# Nanobody mutations against a molybdopterin synthase sulfur carrier subunit

The target is the molybdopterin synthase sulfur carrier subunit from Galdieria.

Target sequence: MTTCCEVTILLFASAKEAMKCSRLQLVVSHSTCVRELVNQILPKEYPALTEFLKFSQIALNCEYIDKDSNHLLQQGDEIAIIVPVSGG

Starting nanobody, numbered sequentially along the chain: QVQLQESGGGLVQPGGSLRLSCIASGRTSSNTPVGWFRQVPGKERTFVSGINSRSGSTYYVNSVKGRFTISRDRAKNTVYLQMNSLKPEDTAVYYCAALDMERASDYWGQGTQVTVSS

Predicted starting complex, target first:
């Protein structure tokens, strides 16, 4: 009935430092979109990312994308959390 | 290792134009998008515009759509940000960044000051 897909979350800059890794694997349902991933799933699964997600730009498979995009995630998708380097 | 250098900042009046350049030297992976960010003192650096180096696809935050244009000259290894209809709120230090998705590594330039003031 419902299938899942595994996606990779790429972490940069201060998010990478806070999470102490550059990559996270996450399983989502096949009907999950970018908006849901960014606004609901990631903050729930990784609460430490919540503040970074507010300021981050997102890329899907190396293409910049709106955080509120309805684009459906697929198996093997890579989602980059591009956190700006803190200016102080 | 990638080195980036911004140029083209300056002082302009509201409604004026500037073109920023970001010259890359060194080697990037094929999946290294380039982006422009800006920072007002005391605030966090924020994304402005980006370009995928392989596909050429462009992206703009809403506050600059229709006023800013990002482009690339592959022969010169340079990314440009054409800024038209500048407003005082565009005043910031502008940084370019190369984002190596394979290594999850980010490379930044030193920044160039843009000041929009009458």
């Amino acid at each position: 009935m419902t299938t899942c897909c595994e996606v990779t979350i790429l972490l940069f800059a201060s998010a990478k430092e806070a999470m102490k890794c550059s990559r996270l694997q996450l399983v989502v349902s096949h009907s999950t979109c970018v908006r849901e991933l960014v606004n609901q799933i990631l903050p729930k699964e990784y609460p430490a990312l919540t503040e970074f997600l507010k300021f981050s730009q997102i890329a899907l498979n190396c293409e910049y994308i709106d955080k509120d995009s309805n684009h459906l995630l697929q198996q093997g998708d890579e989602i980059a959390i591009i956190v700006p380097v803190s200016g102080g | 290792q990638v080195q980036l250098q911004e140029s083209g900042g300056g002082l302009v009046q509201p409604g004026g134009s500037l073109r920023l350049s970001c010259i890359a030297s060194g080697r990037t992976s094929s999946n290294t998008p380039v982006g422009w960010f800006r920072q007002v003192p005391g605030k966090e650096r924020t994304f402005v515009s980006g370009i995928n180096s392989r596909s050429g696809s462009t992206y703009y935050v809403n506050s600059v759509k229709g006023r800013f244009t990002i482009s690339r000259d592959r022969a010169k290894n340079t990314v440009y940000l054409q800024m038209n209809s500048l407003k005082p709120e565009d005043t910031a230090v502008y940084y370019c960044a190369a984002l190596d998705m394979e290594r999850a590594s980010d490379y930044w330039g030193q920044g160039t000051q843009v000041t929009v003031s009458s």

Every structure and effect reported here comes from computational prediction, not measurement.

## Design 1: L99R, S105H, D106S

Problem: Compared with the starting nanobody, does the version with L99R, S105H and D106S have improved predicted binding?

Solution: No, predicted binding declines sharply, and no reliable complex emerges. In the binder's CDR3, L99 lies against target Y64 and I82, D106 rests on target F12, and S105 grazes that same ring. Arginine may be poorly suited to the greasy surroundings of position 99, but the three mutations cannot be separated. The starting nanobody remains the current lead.

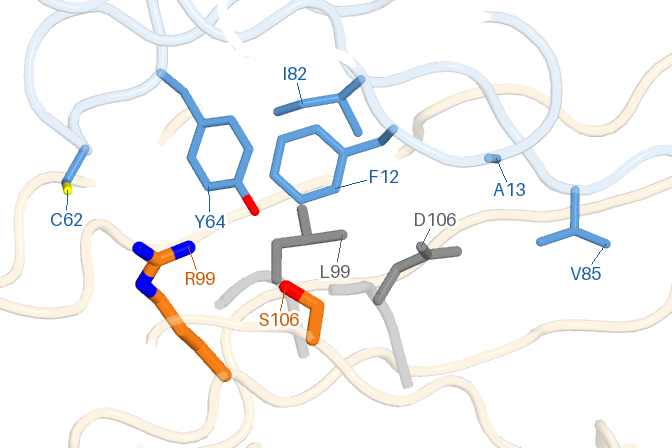
L99R and D106S, overlaid on the earlier pose near target F12, Y64 and I82, with old side chains gray, new ones orange and target residues blue. Dashes in these pictures mark polar contacts in a single prediction; the text goes by what most predictions agree on, which may be fewer bonds.

## Design 2: Y59K

Problem: How does Y59K alter the way the binder recognises the target?

Solution: Predicted recognition worsens. Binder Y59, in CDR2, spans target Q57, Y64, I65 and D66 and hydrogen-bonds to D66. Lysine forms a salt bridge with D66 but misses Q57, and the backbone hydrogen bond between binder V34 and target Y64 disappears. A charge pair apparently cannot make up for the broad aromatic ring.

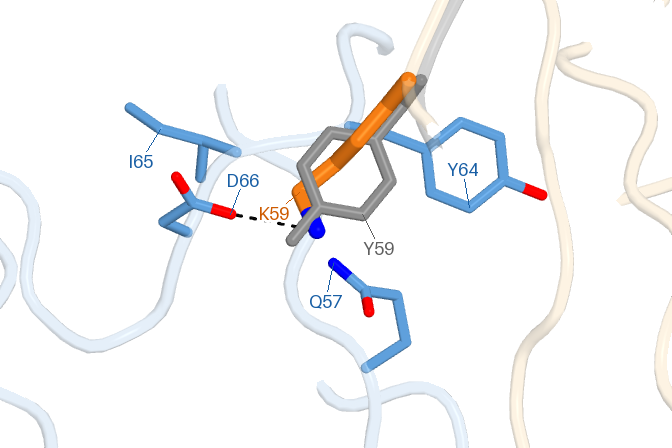
Y59K beside target Q57, Y64, I65 and D66.

## Design 3: N52M

Problem: Does N52M leave predicted binding intact?

Solution: No, it impairs predicted binding. Binder N52, in CDR2, hydrogen-bonds to the backbone of target C62 and leans on E63. Methionine touches target C62, E63 and Y64 but cannot supply that bond. Binder P33 also loses target C62 and Y64, and binder Y59 loses target I65. A compact polar side chain seems to suit this target loop better.

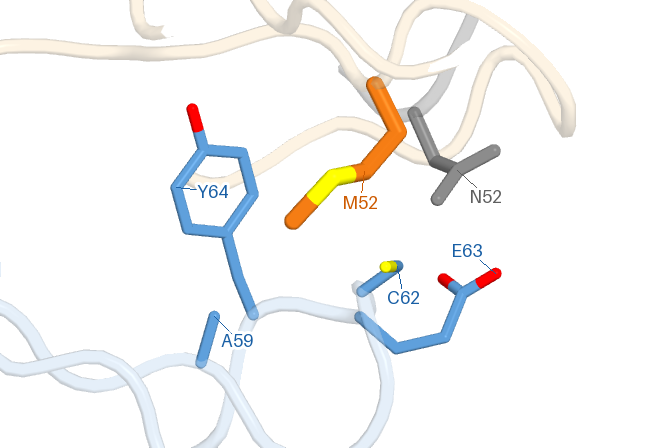
N52M beside target C62, E63 and Y64.

## Design 4: A104V

Problem: Should A104V be considered a gain-of-binding variant?

Solution: Yes, it is predicted to gain binding. Binder A104, in CDR3, contributes only a backbone hydrogen bond to target K16. Valine keeps this and also reaches target L10, F12 and S22, so its extra methyl groups probably fill space on a largely hydrophobic patch. Elsewhere, binder N52 gains a hydrogen bond to target E63, while binder M101 loses its backbone bond to target R23. A104V is carried forward in the current lead.

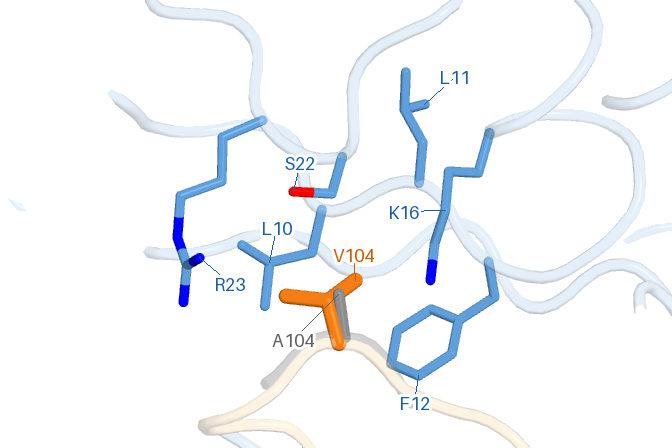
A104V among target L10, F12, K16 and S22.

## Design 5: Y59N, D100N, S105T

Problem: How would you rate Y59N, D100N and S105T together as a modification to binding?

Solution: Very harmful, most likely, and the prediction finds no dependable docking arrangement. Binder D100 and S105 only skim the target around F12, whereas Y59 covers target Q57 and Y64 through D66. Losing that ring is a plausible cause, though not an isolated one.

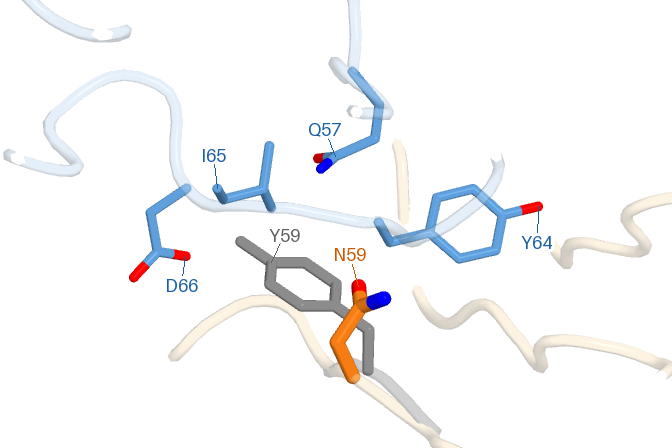
Y59N, overlaid on the earlier pose beside target Q57, Y64, I65 and D66.

## Design 6: G50Y, S57H, D106L

Problem: Compared with the current lead, do G50Y, S57H and D106L improve predicted binding?

Solution: No, predicted binding falls steeply. Tyrosine at binder position 50 presses on target Y64, which glycine only brushed. Histidine at 57 gives up serine's light touch on target E63, and leucine at 106 meets target I82 instead of A13. Binder N52 and R54 gain hydrogen bonds to the target backbone, but binder N31, V34 and R45 lose their respective contacts with target C62, Y64 and P84. The added bulk may shift the whole binder, although no single mutation can be blamed.

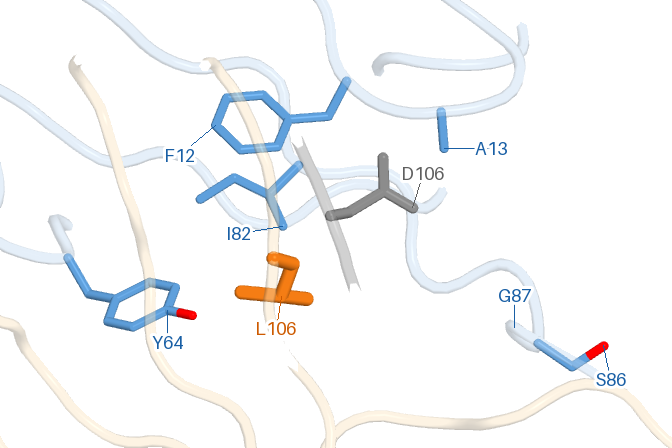
D106L near target F12, A13 and I82.

## Design 7: Y59T

Problem: What does Y59T do to the binder's recognition of the target?

Solution: Recognition is predicted to worsen. Threonine touches target Y64 and hydrogen-bonds to its backbone, but seems too short to reach Q57, I65 or D66 as tyrosine does. As with lysine, binder V34 loses its backbone bond to target Y64.

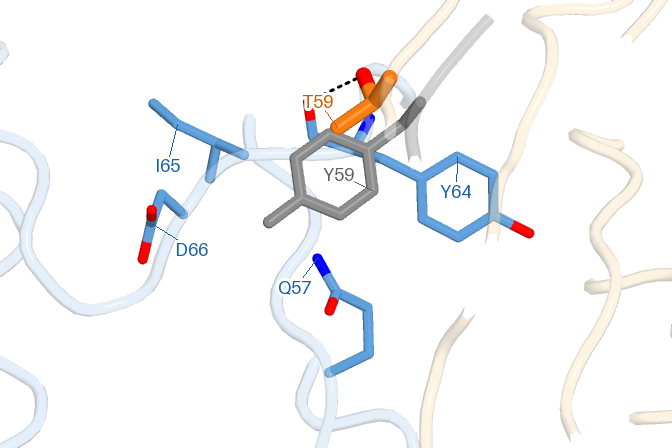
Y59T beside target Q57, Y64, I65 and D66.

## Design 8: G50A, D100G, D106Y

Problem: Is predicted binding left intact by G50A, D100G and D106Y?

Solution: No, it is severely impaired, and the binder's placement becomes uncertain. In the current lead, binder G50 just reaches target Y64, D100 grazes target F12, and D106 sits against target A13. Crowding at 50 or 106, or a CDR3 loosened by glycine, could each contribute.

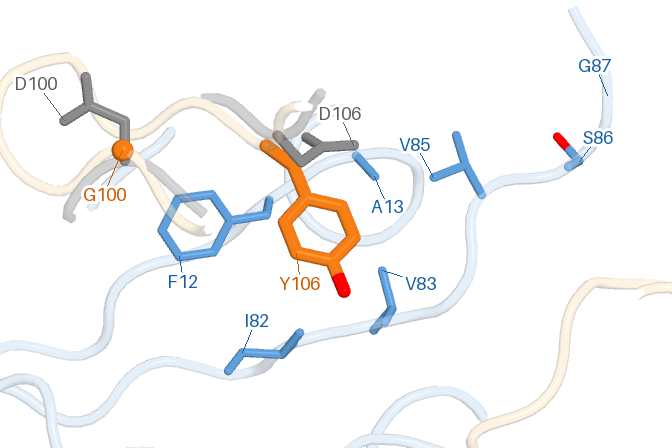
D106Y and D100G near target F12, A13 and I82.

## Design 9: T28I

Problem: Does T28I count as a gain-of-binding variant?

Solution: No, its predicted effect is about neutral. Neither threonine nor isoleucine at this CDR1 position makes lasting contact with the target, which may explain the tolerance. Small rearrangements occur elsewhere: binder N52 switches its hydrogen bond from the backbone of target C62 to that of Y64, and binder M101 reaches target I82. The current lead keeps T28.

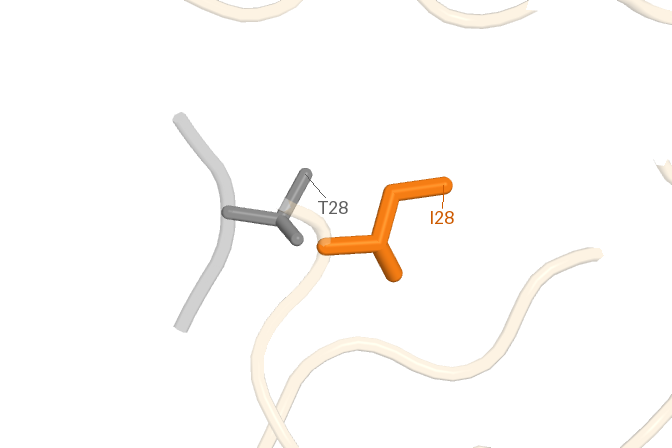
T28I, with the old binder overlaid on the new pose and no target residue near enough to draw.

## Design 10: Y59R

Problem: How does Y59R rate as a modification to binding?

Solution: Strongly harmful, the prediction suggests. Arginine touches target Y64 and I65 and hydrogen-bonds to the Y64 backbone. Despite its positive charge, it forms no salt bridge with target D66, and tyrosine's contacts with Q57 and D66 both vanish. Binder V34 again loses its bond to target Y64. Shape appears to matter more here than complementary charge.

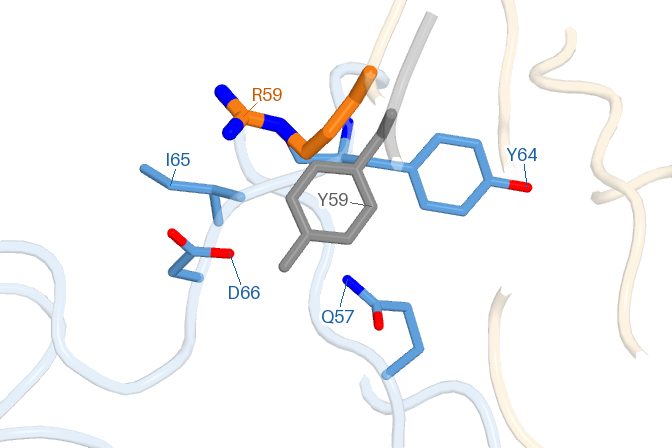
Y59R beside target Q57, Y64, I65 and D66.

## Design 11: S105L

Problem: Does the S105L version have better predicted binding than the current lead?

Solution: No, predicted binding declines markedly. Leucine, like serine, only skims target F12 and K16. Binder N52 trades its backbone partner, target C62, for Y64, and binder R45 gains contact with target V85. These contacts do not explain the loss, since the same N52 switch accompanies the neutral T28I.

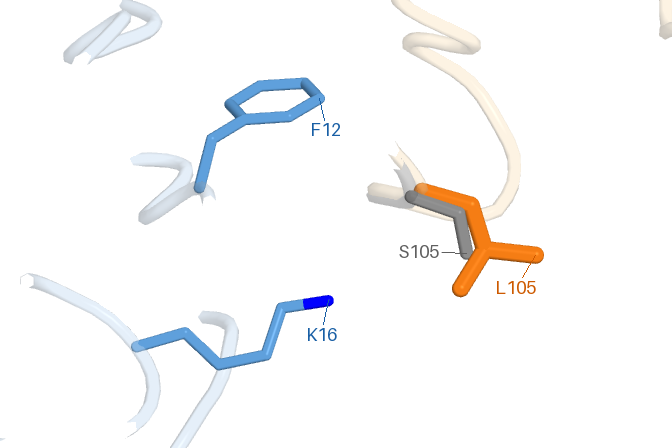
S105L near target F12 and K16.

## Design 12: G50D

Problem: How does G50D change recognition of the target?

Solution: Predicted recognition worsens greatly, leaving no trustworthy model of the complex. Binder G50, in CDR2, lies just within reach of target Y64. Aspartate adds both volume and negative charge beside that ring. Since the designs with alanine or tyrosine here also fare badly, albeit with other mutations, lack of room is a reasonable inference.

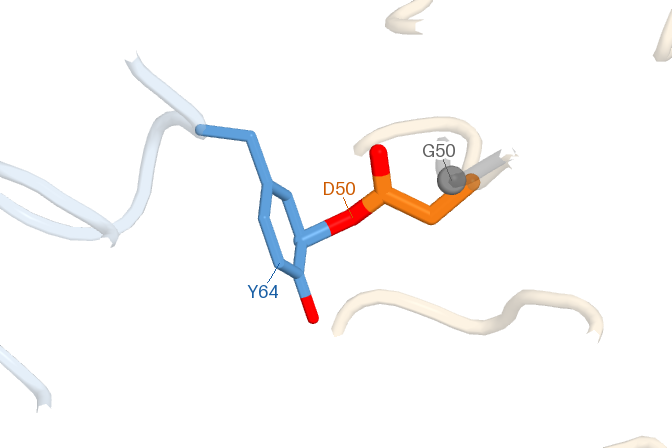
G50D beside target Y64.

## Design 13: N52D, S57E, D106H

Problem: Do N52D, S57E and D106H leave predicted binding intact?

Solution: No, they impair it heavily, and the prediction cannot settle on a bound position. Binder N52 hydrogen-bonds to target E63 and the C62 backbone, and binder S57 lies close to E63. Two new carboxylates could repel that glutamate, and aspartate lacks asparagine's hydrogen-bond donor. D106H, next to target A13, may also play a part.

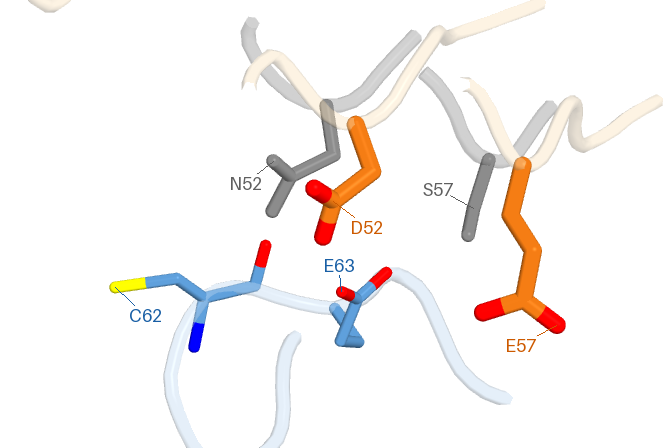
N52D and S57E, overlaid on the earlier pose near target C62 and E63.

## Design 14: Y59H

Problem: Should Y59H be regarded as a gain-of-binding variant?

Solution: No, it is predicted to lose binding. Histidine preserves contact with target Y64 and I65 and the hydrogen bond to D66, but its smaller ring misses Q57. Binder P33 loses target C62, while binder R45 and W108 gain target V85. Every single substitution at 59 so far gives up Q57, suggesting that tyrosine's full span matters.

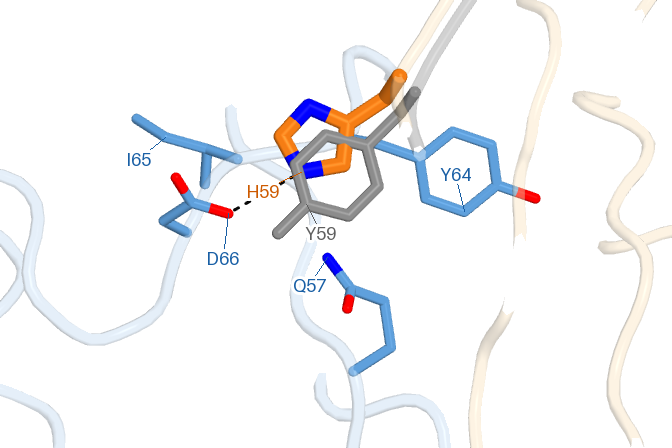
Y59H beside target Q57, Y64, I65 and D66.

## Design 15: P33E, N52D, D106T

Problem: How would you rate the combination of P33E, N52D and D106T for binding?

Solution: Very harmful, most likely, with no convincing complex predicted. Binder P33, in CDR1, rests on target C62 and Y64, and N52 bonds to C62 and E63. Making both acidic puts negative charge against a loop that already carries it. Repulsion is plausible, but neither mutation is separated from the other or from D106T beside target A13.

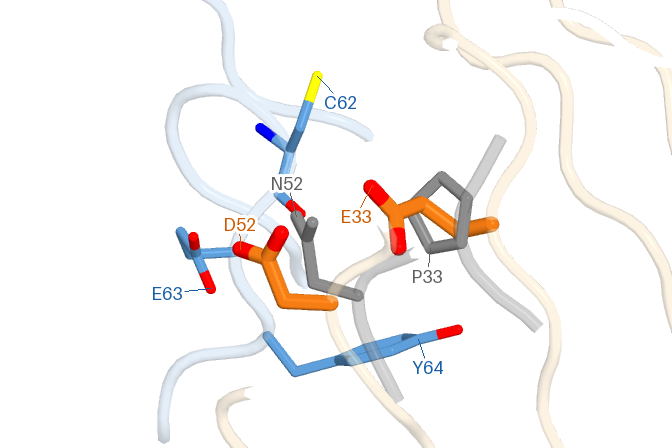
P33E and N52D, overlaid on the earlier pose near target C62, E63 and Y64.

## Design 16: N52K, L99W, S105F

Problem: Against the current lead, do N52K, L99W and S105F improve predicted binding?

Solution: No, predicted binding drops substantially. Lysine at 52 forms a salt bridge with target E63 but loses the bond to the C62 backbone. Tryptophan at 99 keeps target F12 and I82 but loses Y64, and phenylalanine at 105 merely brushes target F12. Binder S55 and Y59 also lose target E63 and I65, respectively. Both 52 and 105 are sensitive when mutated alone, so the cost may be shared.

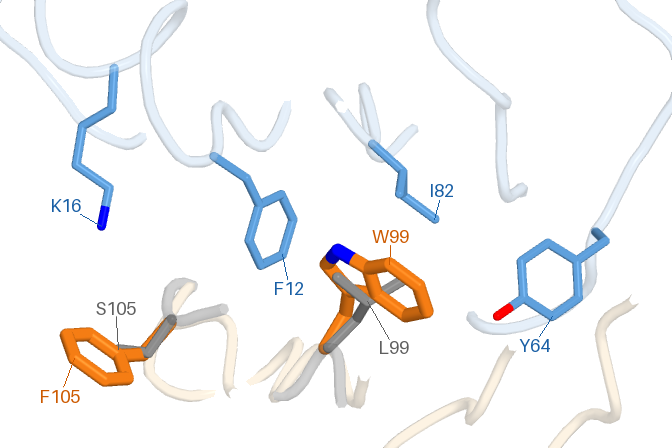
L99W and S105F near target F12, K16, Y64 and I82.

## Design 17: T28I, P33I, S53L

Problem: How do T28I, P33I and S53L alter recognition of the target?

Solution: Predicted recognition improves. Isoleucine at 33 meets target C62 and Y64, as proline does, while positions 28 and 53 make no persistent target contact before or after. Binder L99 loses target Y64. The contacts give no clear explanation. T28I alone is about neutral, so a snugger fit at 33 or an indirect effect of L53 on CDR2 is possible, but neither is isolated. All three mutations join A104V in the current lead.

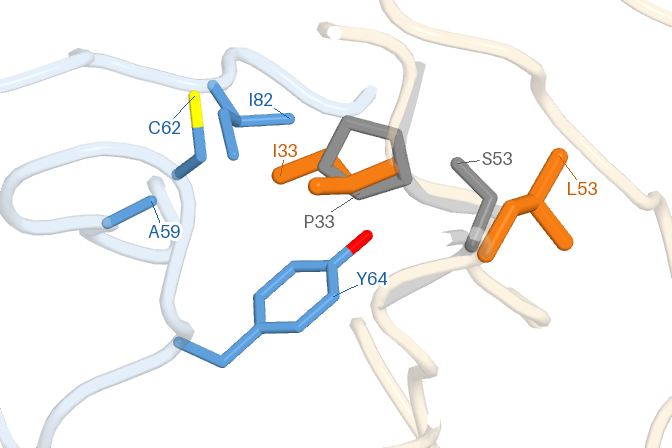
P33I and S53L near target A59, C62, Y64 and I82.

## Design 18: I33A, L53S, V104A

Problem: Does predicted binding stay intact with I33A, L53S and V104A?

Solution: No, it is greatly impaired. Alanine at 33 keeps target Y64 but loses C62. Alanine at 104 keeps its backbone bond to target K16 but gives up valine's side-chain contacts with L10, F12, S22 and R23. Position 53 stays clear of the target. Binder M101 regains its backbone bond to target R23, while binder N31 loses target C62 and G35 loses its backbone bond to target Y64. Reversing the helpful A104V probably accounts for part of the loss.

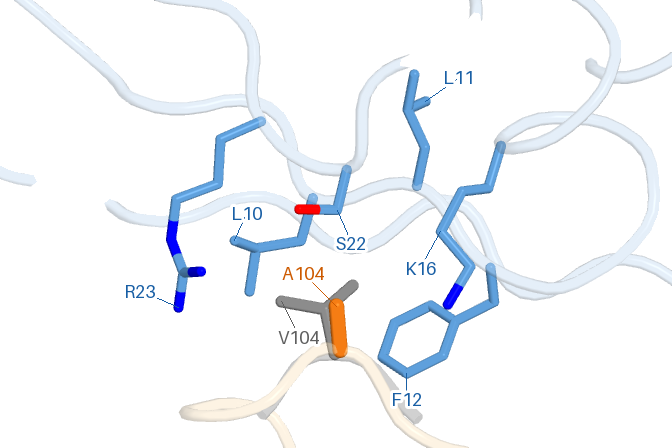
V104A among target L10, F12, K16, S22 and R23.

## The final design

Design 17 is the best overall, carrying T28I, P33I, S53L and A104V. Its interface is modelled with confidence, and its predicted binding is far better than the starting nanobody's.

Final sequence: QVQLQESGGGLVQPGGSLRLSCIASGRISSNTIVGWFRQVPGKERTFVSGINLRSGSTYYVNSVKGRFTISRDRAKNTVYLQMNSLKPEDTAVYYCAALDMERVSDYWGQGTQVTVSS

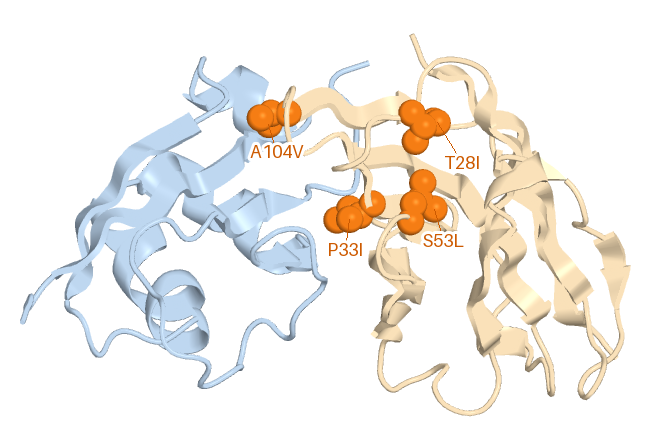
The final complex, with the target pale blue, the binder pale orange and side chains that differ from the start shown as orange spheres.

## What this target wants from a binder

The predictions favor hydrophobic CDR3 side chains against target L10, F12, A80 and I82. Binder L99, M101 and V104 provide them, with the clearest evidence for valine over alanine at 104. Framework residues F37, R45 and W108 sit against target P84, though they are never varied.

Along target C62 to D66, the predictions favor tyrosine at binder position 59, asparagine at 52 and glycine at 50. Binder S55 and S57 hydrogen-bond to target E63, while the backbones of V34 and G35 bond to target Y64. A nonpolar side chain at 33 covers target C62 and Y64, although the benefit of isoleucine there is seen only alongside other mutations.

The predictions argue against trading Y59 for a smaller or positively charged residue, adding acids near target E63 and Y64, or enlarging binder S105. Every design that replaces D106 also fares badly, but always with other mutations present, so keeping it is only a precaution.